Q: Which surface of the target, a DUF5675 domain-containing protein from Candidatus Thiomargarita nelsonii, does this 90-residue minibinder cover?

The target sequence is: MILNGIALNRPLGFYNGILLPFSECRKGVIYLLNIFGQIQKEAIMAWNFLYLCRSSTTTHWGKLYLFNDKQTWEFFCDTYELLWRADSKGRSKSSKSRIRNGKYEIKVRTDGSKGWRLELSETGHRTYIQIHRAHKTMYIEGCILPIHSSDVRKIQKKISSVGKKKVYKKSRYGTDKLRNADPELQVRSIQLMEKMKERYDKLSQGKKGKATILITTVLPPSVTPK

The starting binder is: GFTKEEKKVIKKFLRNSGFLSQKMFEMMEEIIDANSDKEFKKAILKAIKKFVSKDDPKKKELEAELKAAGDDKKKQFEVLRKLLIHLLRQ

Predicted complex (target, then binder):
């Protein structure tokens, strides 16, 4: 409890190294970070459908959890996204970046060749940010791709064997895709979307609130084993 | 007000956190960017007026609490906390 009960992870290390030796504005920063800690706890407890835990700011991979009727998070699948890239205004760079961490309402889309999928609402200057099946090359321009865990393991094993450059093509700015297309990766991603639809329909019968996704780098507080 | 370095750190923290909607994130950027204590209080009031519905009784409650806070920064931060929780629960 060194800094007023704020859970001091790696992100606060930047805060500690820069801010603590200074003025009355330093007290204001501490108050604000305490407030954010309280709000974070509230946000995590208020979610009603999806929790995306990004492993870090430097990896494409994340873990997607579904909320259950026991008010806990159940692991669903791994995810692939672009890395963060800022535009000239410091915002998420269109077509080249993952969306900002945050809380987003989601709504169903069924039009077009991707079929049933979820679209994030009120994404600021970004548009058409969706959770949809992965293409067989994992090509992506800012959406969130469900990936079956067996495919993640296959990709990671190949990276360990032959190196990342032999598995992916494109730059570190986020247009990475598989050098070799994997049609079964796409098939399994479609199956994940089908299972997600079943869970969405069950949980979101329109009875109460809007379906939301929380996108963060913090693990969910309670994970129910299957 | 926050220093330039403090603003950068706080905004980076918020960007990497997953608890604010886009509207709330943009609201917080404006509040953090206030260049004086007086502008900080005004930014909170502006946020209440912009983001809490006119038909929501919480709007008048928060406005009254902010007025009652005067120049007390701790009380102003408490109003901000209540605003954020209210918006999050929407």
């Amino acid at each position: 409890m060194i800094l007023n009960g704020i859970a001091l992870n790696r992100p606060l290390g930047f805060y500690n190294g820069i801010l603590l030796p200074f003025s009355e504005c330093r007290k204001g920063v501490i108050y604000l970070l305490n407030i954010f800690g309280q709000i974070q706890k509230e946000a995590i407890m208020a979610w009603n459908f999806l929790y995306l835990c990004r492993s870090s700011t430097t990896t494409h991979w994340g873990k997607l959890y579904l909320f259950n009727d026991k008010q806990t998070w159940e692991f669903f699948c791994d995810t692939y996204e672009l890395l963060w890239r800022a535009d000239s205004k410091g915002r998420s760079k269109s077509s080249k970046s993952r969306i900002r961490n945050g809380k987003y309402e989601i709504k169903v889309r069924t039009d077009g060749s991707k079929g049933w999928r979820l679209e994030l609402s009120e994404t600021g200057h970004r548009t058409y940010i969706q959770i949809h099946r992965a293409h067989k090359t994992m090509y992506i321009e800012g959406c969130i791709l469900p990936i079956h865990s067996s495919d993640v393991r296959k990709i990671q094993k190949k990276i360990s064997s032959v190196g990342k450059k032999k598995v992916y093509k494109k730059s570190r700015y986020g247009t990475d895709k598989l050098r070799n297309a994997d049609p079964e990766l796409q098939v399994r991603s479609i199956q994940l979307m089908e299972k997600m639809k079943e869970r969405y329909d069950k949980l979101s019968q329109g009875k109460k609130g809007k379906a939301t996704i929380l996108i963060t780098t913090v693990l969910p507080p309670s994970v129910t084993p299957k | 007000g926050f220093t330039k370095e403090e603003k950068k750190v706080i905004k980076k923290f918020l960007r990497n956190s997953g608890f604010l909607s886009q509207k709330m994130f943009e609201m917080m950027e404006e509040i953090i960017d206030a260049n004086s204590d007086k502008e900080f209080k005004k930014a909170i009031l502006k946020a209440i007026k912009k983001f809490v519905s006119k038909d929501d009784p919480k709007k008048k409650e928060l406005e009254a609490e902010l007025k009652a806070a005067g120049d007390d920064k701790k009380k102003q931060f408490e109003v901000l906390r209540k605003l954020l929780i209210h918006l999050l629960r929407q």

A: It covers a largely hydrophobic helical face, including target Val29, Leu32, Phe36 and Ile39, and a more polar patch of loop and strand around target Arg100 to Lys103. All the structures and binding effects here are computed predictions, not laboratory measurements. Each step mutates the template, meaning the best design so far.

Q: Is binding gained or reduced with F2L?

A: Reduced, the prediction says, so the template stays. Binder Phe2, in the opening loop, rests against target Gly28, Val29 and Leu32. Leucine only grazes the last two, and binder Ile10 and Ile85 also lose contacts. The smaller side chain probably cannot cover this patch as the ring does.

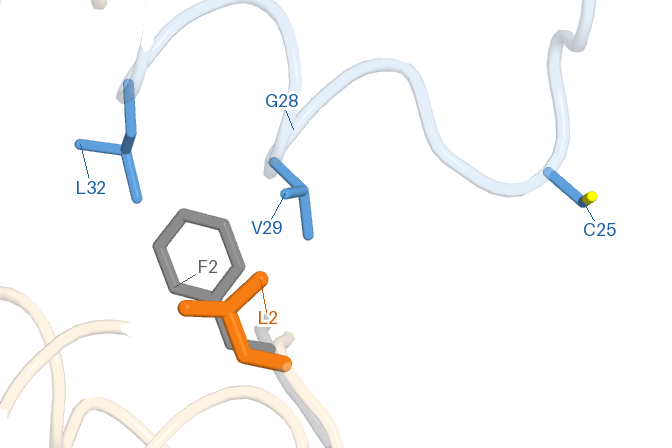
F2L beside target Gly28, Val29 and Leu32, with the old side chain gray, the new one orange and target residues blue. These views use one predicted model apiece and draw its polar contacts as dashes; a bond that most other predictions lack is treated as absent in the text.

Q: Does G18N weaken binding?

A: Yes, predicted binding falls sharply, and the mutation is dropped. Binder Gly18 lies in a loop that skims target Asn101 to Lys103 and Leu214 to Thr216. With asparagine, the binder cannot be placed reliably. This spot may need glycine's small size or backbone freedom.

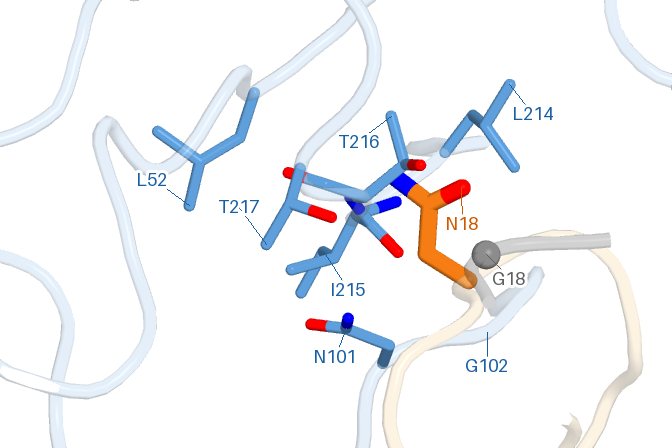
G18N laid onto the earlier pose, near target Asn101, Gly102 and Leu214 to Thr217.

Q: Tell me if I10L compromises binding.

A: It doesn't; it strengthens predicted binding and enters the template. This helix 1 position keeps target Val29 and Leu32 and trades Phe36 for Leu33, while binder Met28 and Ile32 gain contact with target Leu32. Branching farther from the backbone may let the hydrophobic surfaces fit more closely.

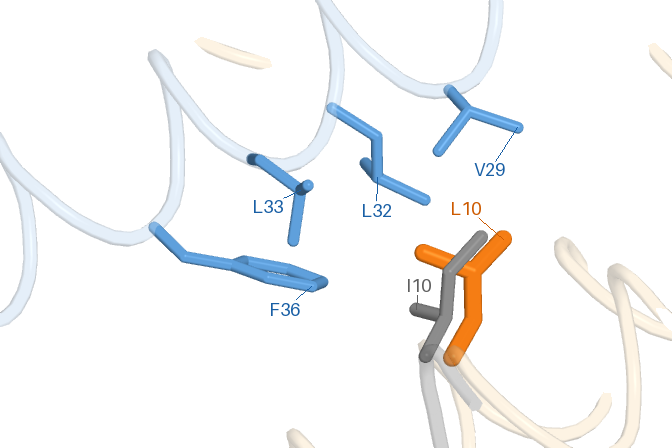
I10L among target Val29, Leu32, Leu33 and Phe36.

Q: Is binding gained or reduced with A64K?

A: Neither; it is predicted to be about the same, and the template keeps alanine. Neither side chain at this helix 4 position makes lasting contact with the target.

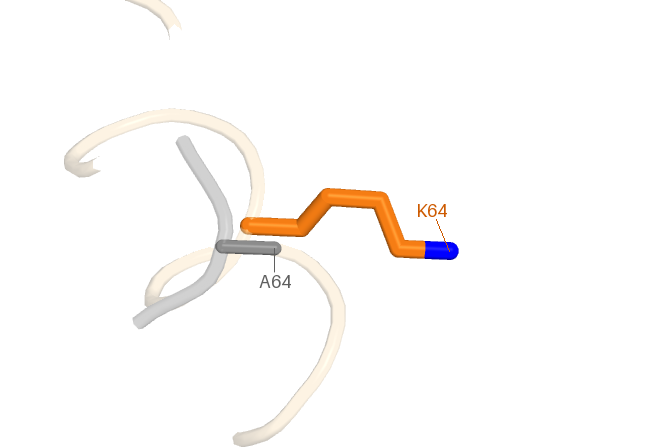
A64K, with no target residue close enough to draw.

Q: Do R15K and S17F together weaken binding?

A: Yes, in the prediction they do, and neither is kept. In helix 1, binder Arg15 lies against target Trp84, a contact lysine loses. Binder Ser17 brushes target Asn101 and Gly102, whereas phenylalanine reaches Phe36, Ile39 and Gln40. The binder shifts, and its Asn16 loses a backbone hydrogen bond to target Asn101. The new ring may compete with binder Phe19 for the same surface, though this step does not separate the mutations.

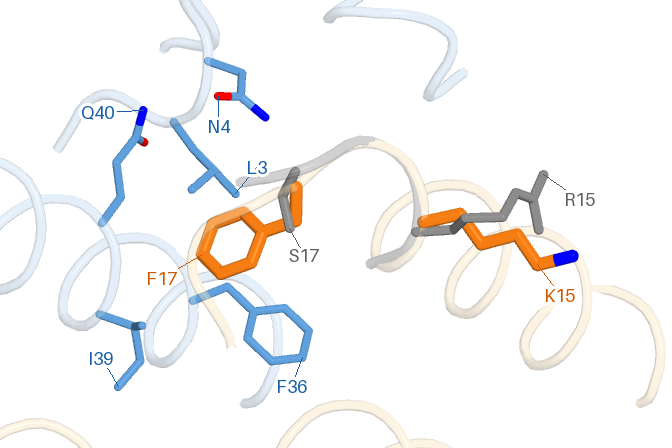
S17F and R15K, with the old binder laid onto the new pose, near target Phe36, Ile39 and Gln40.

Q: Tell me if K12S with F51L compromises binding.

A: No, modelled binding improves, and both join the template. Binder Lys12 in helix 1 touches target Ile18, while serine has no stable partner. Position 51 in helix 3 has none before or after. A few other contacts disappear too, so the contacts do not explain the gain, and neither mutation can take sole credit.

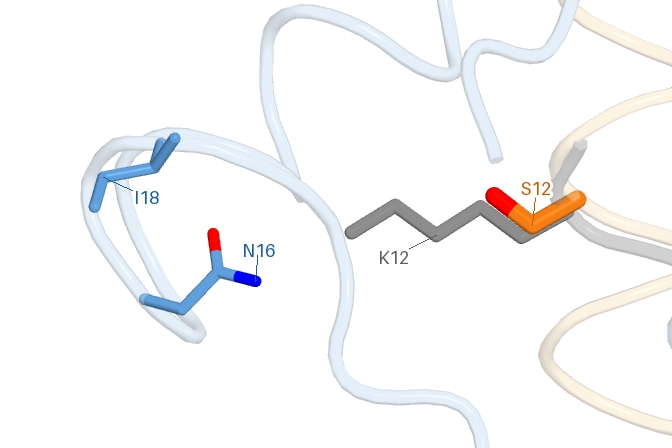
K12S near target Asn16 and Ile18.

Q: Is binding gained or reduced with R15K, S21H and K23R?

A: Reduced, as computed, so the template stands. Binder residue 15 exchanges its packing against target Trp84 for a backbone hydrogen bond to Asn101. In the binder's loop, His21 hydrogen-bonds to the backbone of target Lys103, which serine only skims. In helix 2, Arg23 loses the salt bridge that lysine makes with target Glu122. The new bonds may not repay those losses.

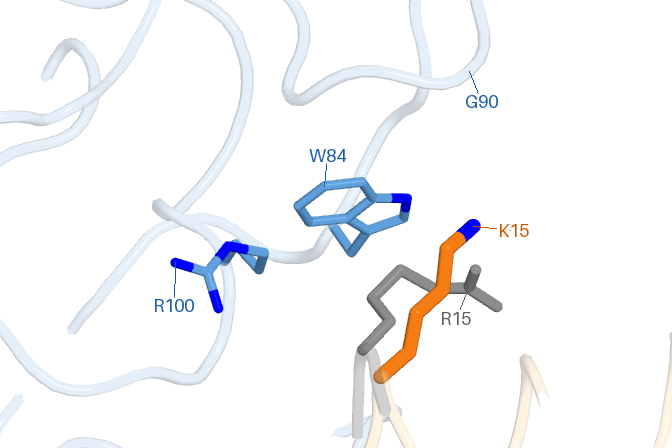
R15K near target Trp84, Gly90 and Arg100.

Q: Does combining L10I, I44V and A64K weaken binding?

A: Yes, by a large predicted margin, and all are discarded. Restoring binder Ile10 gives up target Leu33 for Val29, while positions 44 and 64, in helices 3 and 4, stay off the interface. Since A64K alone is about neutral, suspicion falls on undoing I10L, perhaps along with looser internal packing from I44V.

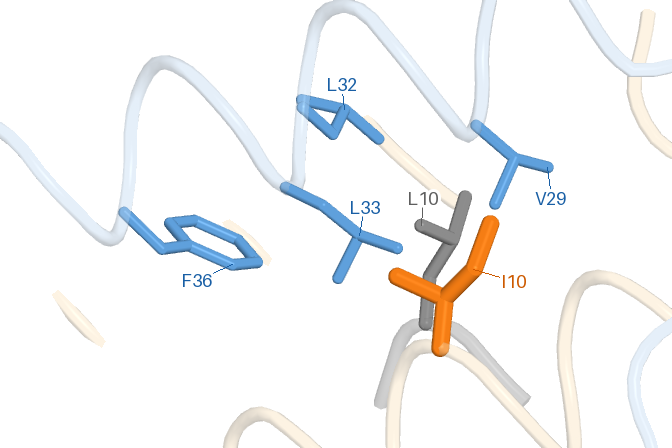
L10I among target Val29, Leu32, Leu33 and Phe36.

Q: Tell me if K7R with M24E compromises binding.

A: Yes, predicted binding is compromised, and this step leaves the template alone. Neither position, in helices 1 and 2, holds a target contact before or after. Elsewhere, binder Arg15 leaves target Trp84 and helix 5 rearranges its contacts with target Ile39 and Glu42, so the effect looks indirect.

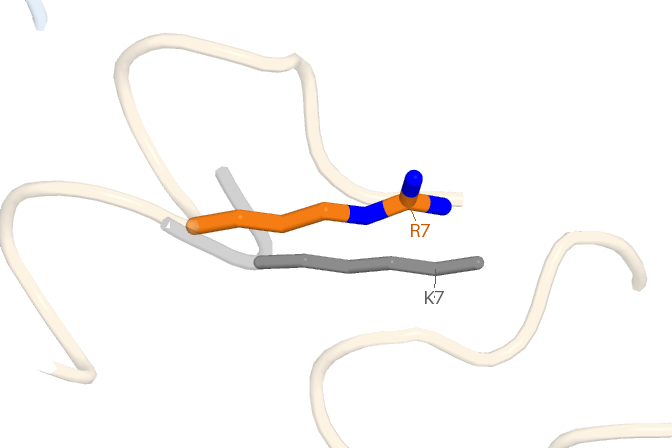
K7R, with no target residue within drawing range.

Q: Is binding gained or reduced with I31V?

A: Reduced, according to the prediction, so the template is unchanged. Valine shortens this helix 2 side chain by one carbon, but neither version engages the target, and the contacts offer no explanation.

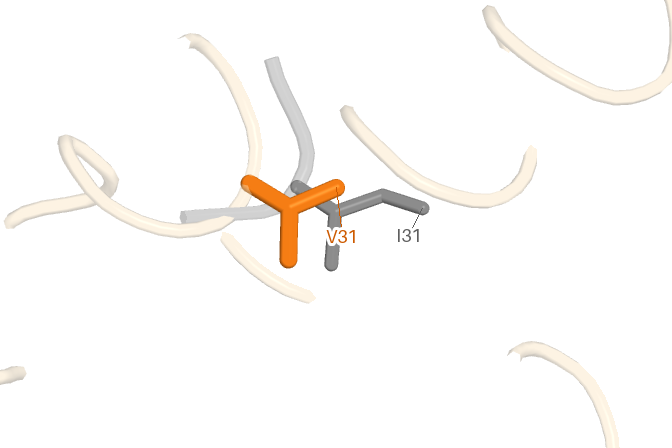
I31V, with no target residue near enough to show.

Q: Do Q22A and R89H weaken binding?

A: Yes, severely in the model, and both are dropped. Binder Gln22 in helix 2 hydrogen-bonds to target Arg100 and touches Gly124, while binder Arg89 in helix 5 forms a salt bridge with target Glu42. The variant has no dependable placement. Alanine's side chain cannot hydrogen-bond and histidine is mostly uncharged, so either loss could matter.

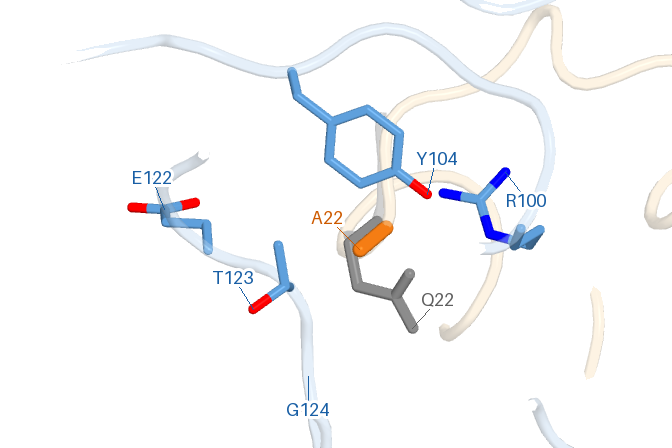
Q22A laid onto the earlier pose, near target Arg100, Tyr104 and Gly124.

Q: Tell me if E6Q, F13W and S21Q compromise binding.

A: Yes, predicted binding is badly compromised, and none is kept. In the template, binder Glu6 pairs with target Arg26, binder Phe13 sits against target Leu33 and Phe36, and binder Ser21 lightly touches target Arg100 and Lys103. The variant's arrangement is too uncertain to read. Lost charge or tryptophan's bulk could be responsible, but S21Q cannot be excluded.

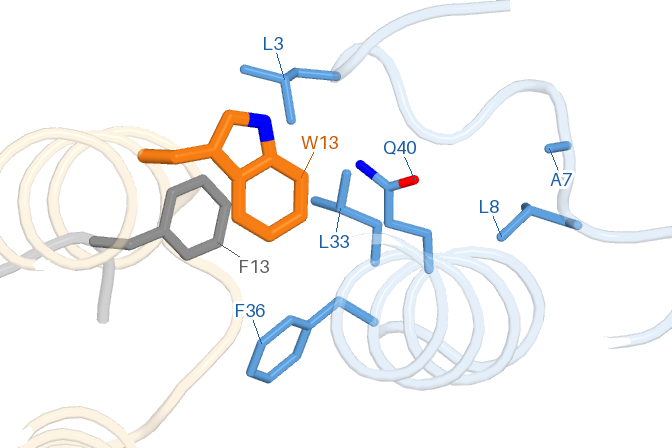
F13W near target Leu8, Leu33, Phe36 and Gln40.

Q: Is binding gained or reduced with F13L?

A: Neither; computed binding is roughly unchanged, and the template retains Phe13. Leucine leaves target Leu33 and Phe36 for Ile6 and Leu8, and binder Met28 loses target Phe36. One set of hydrophobic contacts seems to substitute for another.

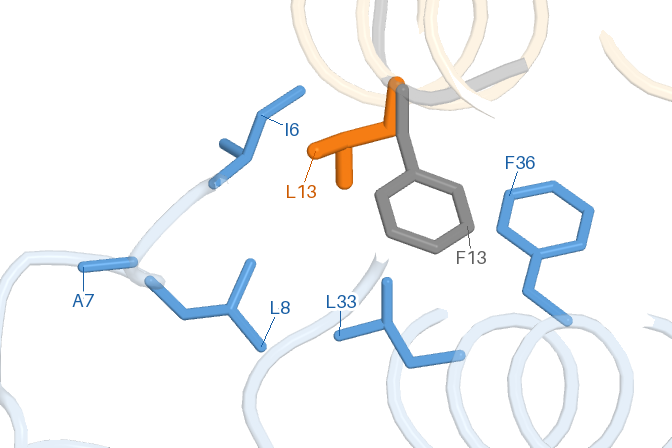
F13L among target Ile6, Leu8, Leu33 and Phe36.

Q: Do G18F, K23H and L88V weaken binding?

A: Yes, the predicted loss is large, and the template stays. Binder Phe18 meets target Leu214 and bonds backbone to backbone with target Lys103, while binder Leu20 loses that same bond. Binder His23 swaps the salt bridge to target Glu122 for a backbone bond and packing, and Val88 in helix 5 keeps leucine's partners. A disturbed loop would fit the G18N result, although this step does not isolate it.

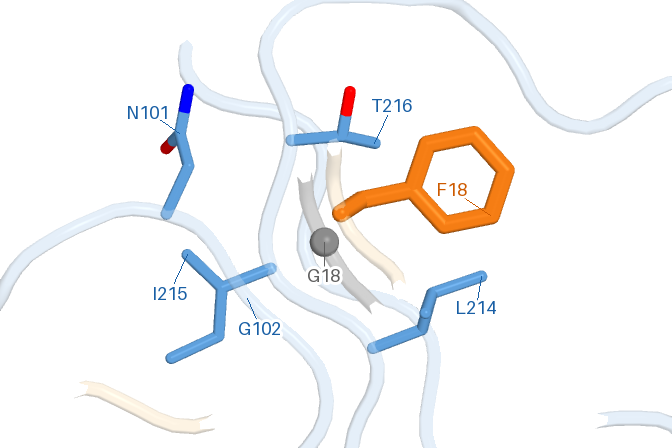
G18F near target Asn101, Gly102 and Leu214 to Thr216.

Q: Tell me if L14M, K74Y and I85V compromise binding.

A: Yes, modelled binding suffers greatly, so none carries forward. Binder Met14 still meets target Phe36, and binder Val85 still meets target Glu42. In helix 5, Lys74 lies against target Tyr31, whereas tyrosine only grazes target Lys27. That loss may contribute, but the binder's loop gains contacts, so the size of the drop is unexplained.

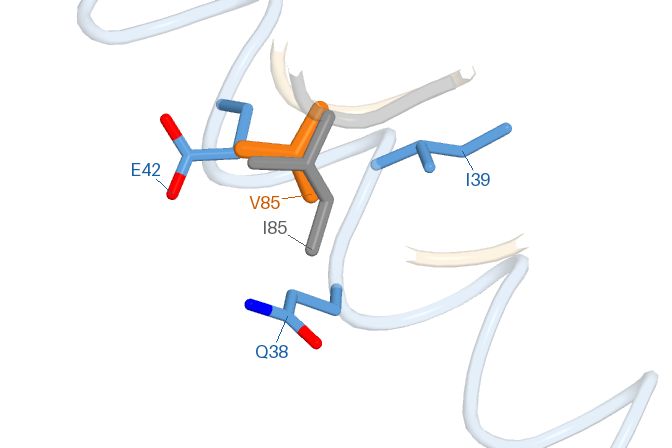
I85V beside target Gln38, Ile39 and Glu42.

Q: Is binding gained or reduced with Q22R and R89N?

A: Greatly reduced in the prediction, with no trustworthy bound arrangement, and both are rejected. Arginine at binder position 22 would put a positive charge by target Arg100, glutamine's hydrogen-bond partner. Asparagine at 89 cannot form the salt bridge to target Glu42. These positions again change together, so their shares remain unknown.

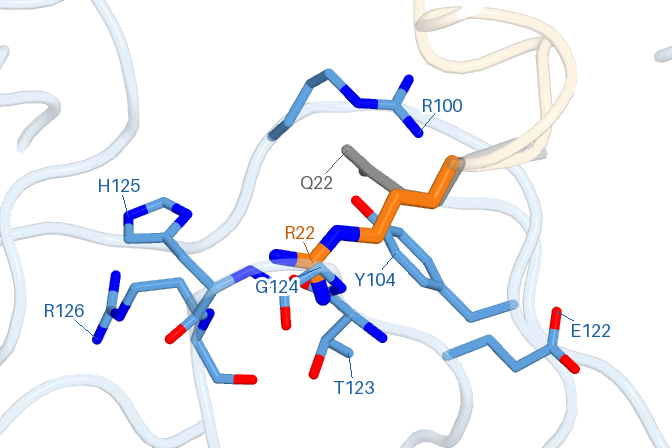
Q22R laid onto the earlier pose, near target Arg100, Glu122 and Arg126.

Q: Does combining K7R, M24E and I31V weaken binding?

A: No, it strengthens predicted binding, and this becomes the template. None of the three has a steady target contact before or after. Elsewhere, binder Arg15 and Asn16 gain backbone hydrogen bonds to target Asn101 and Thr217 respectively, and binder Leu84 gains target Phe36, while binder Ile85 and Leu88 lose contacts. The binder may settle a little differently. Yet K7R with M24E, and I31V alone, each do worse on the same template, so the benefit appears to depend on the combination.

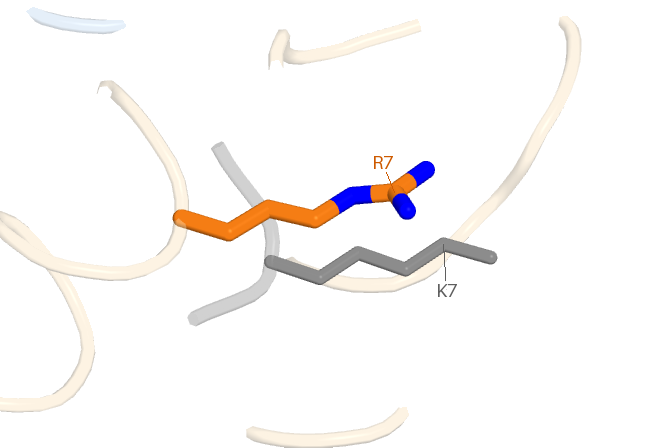
K7R, with no target residue close enough to appear.

Q: Which design is best overall?

A: That last template, carrying K7R, I10L, K12S, M24E, I31V and F51L. It is predicted to bind far better than the start, with a confidently modelled interface.

Its sequence is: GFTKEERKVLKSFLRNSGFLSQKEFEMMEEVIDANSDKEFKKAILKAIKKLVSKDDPKKKELEAELKAAGDDKKKQFEVLRKLLIHLLRQ

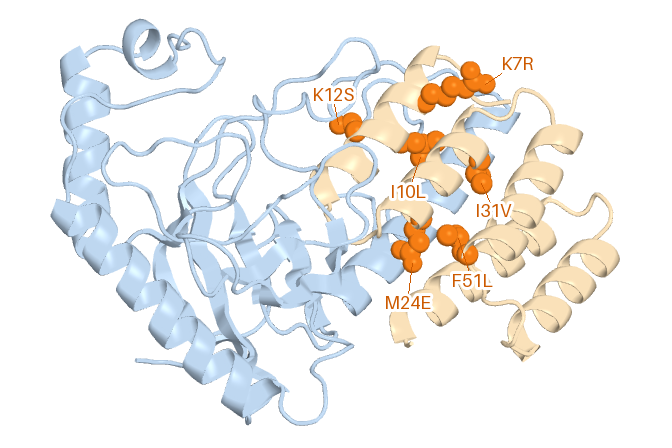
The whole final complex, with the target pale blue, the binder pale orange and side chains that differ from the start as orange spheres.

Q: What does this target want from a binder?

A: The predictions favor broad hydrophobic cover of its helical face. Binder Phe2, Leu10 and Phe77 gather around target Leu32, with phenylalanine preferred over leucine at 2 and leucine over isoleucine at 10. Binder Phe13, Leu14, Phe19, Met28, Leu84 and Ile85 cover target Phe36 and Ile39, and position 13 also tolerates leucine.

At the polar patch, they favor glycine at binder position 18, within a stretch that makes backbone hydrogen bonds to target Arg100, Asn101 and Lys103. They also favor keeping binder Arg15 against target Trp84, binder Gln22 bonded to target Arg100, and binder Arg89 paired with target Glu42, though that evidence comes only from combined mutations.

They argue against bulk at binder positions 17 and 18, and against replacing Gln22 and Arg89 together. Mutations away from the interface are best judged in combination, since their separate effects need not add up.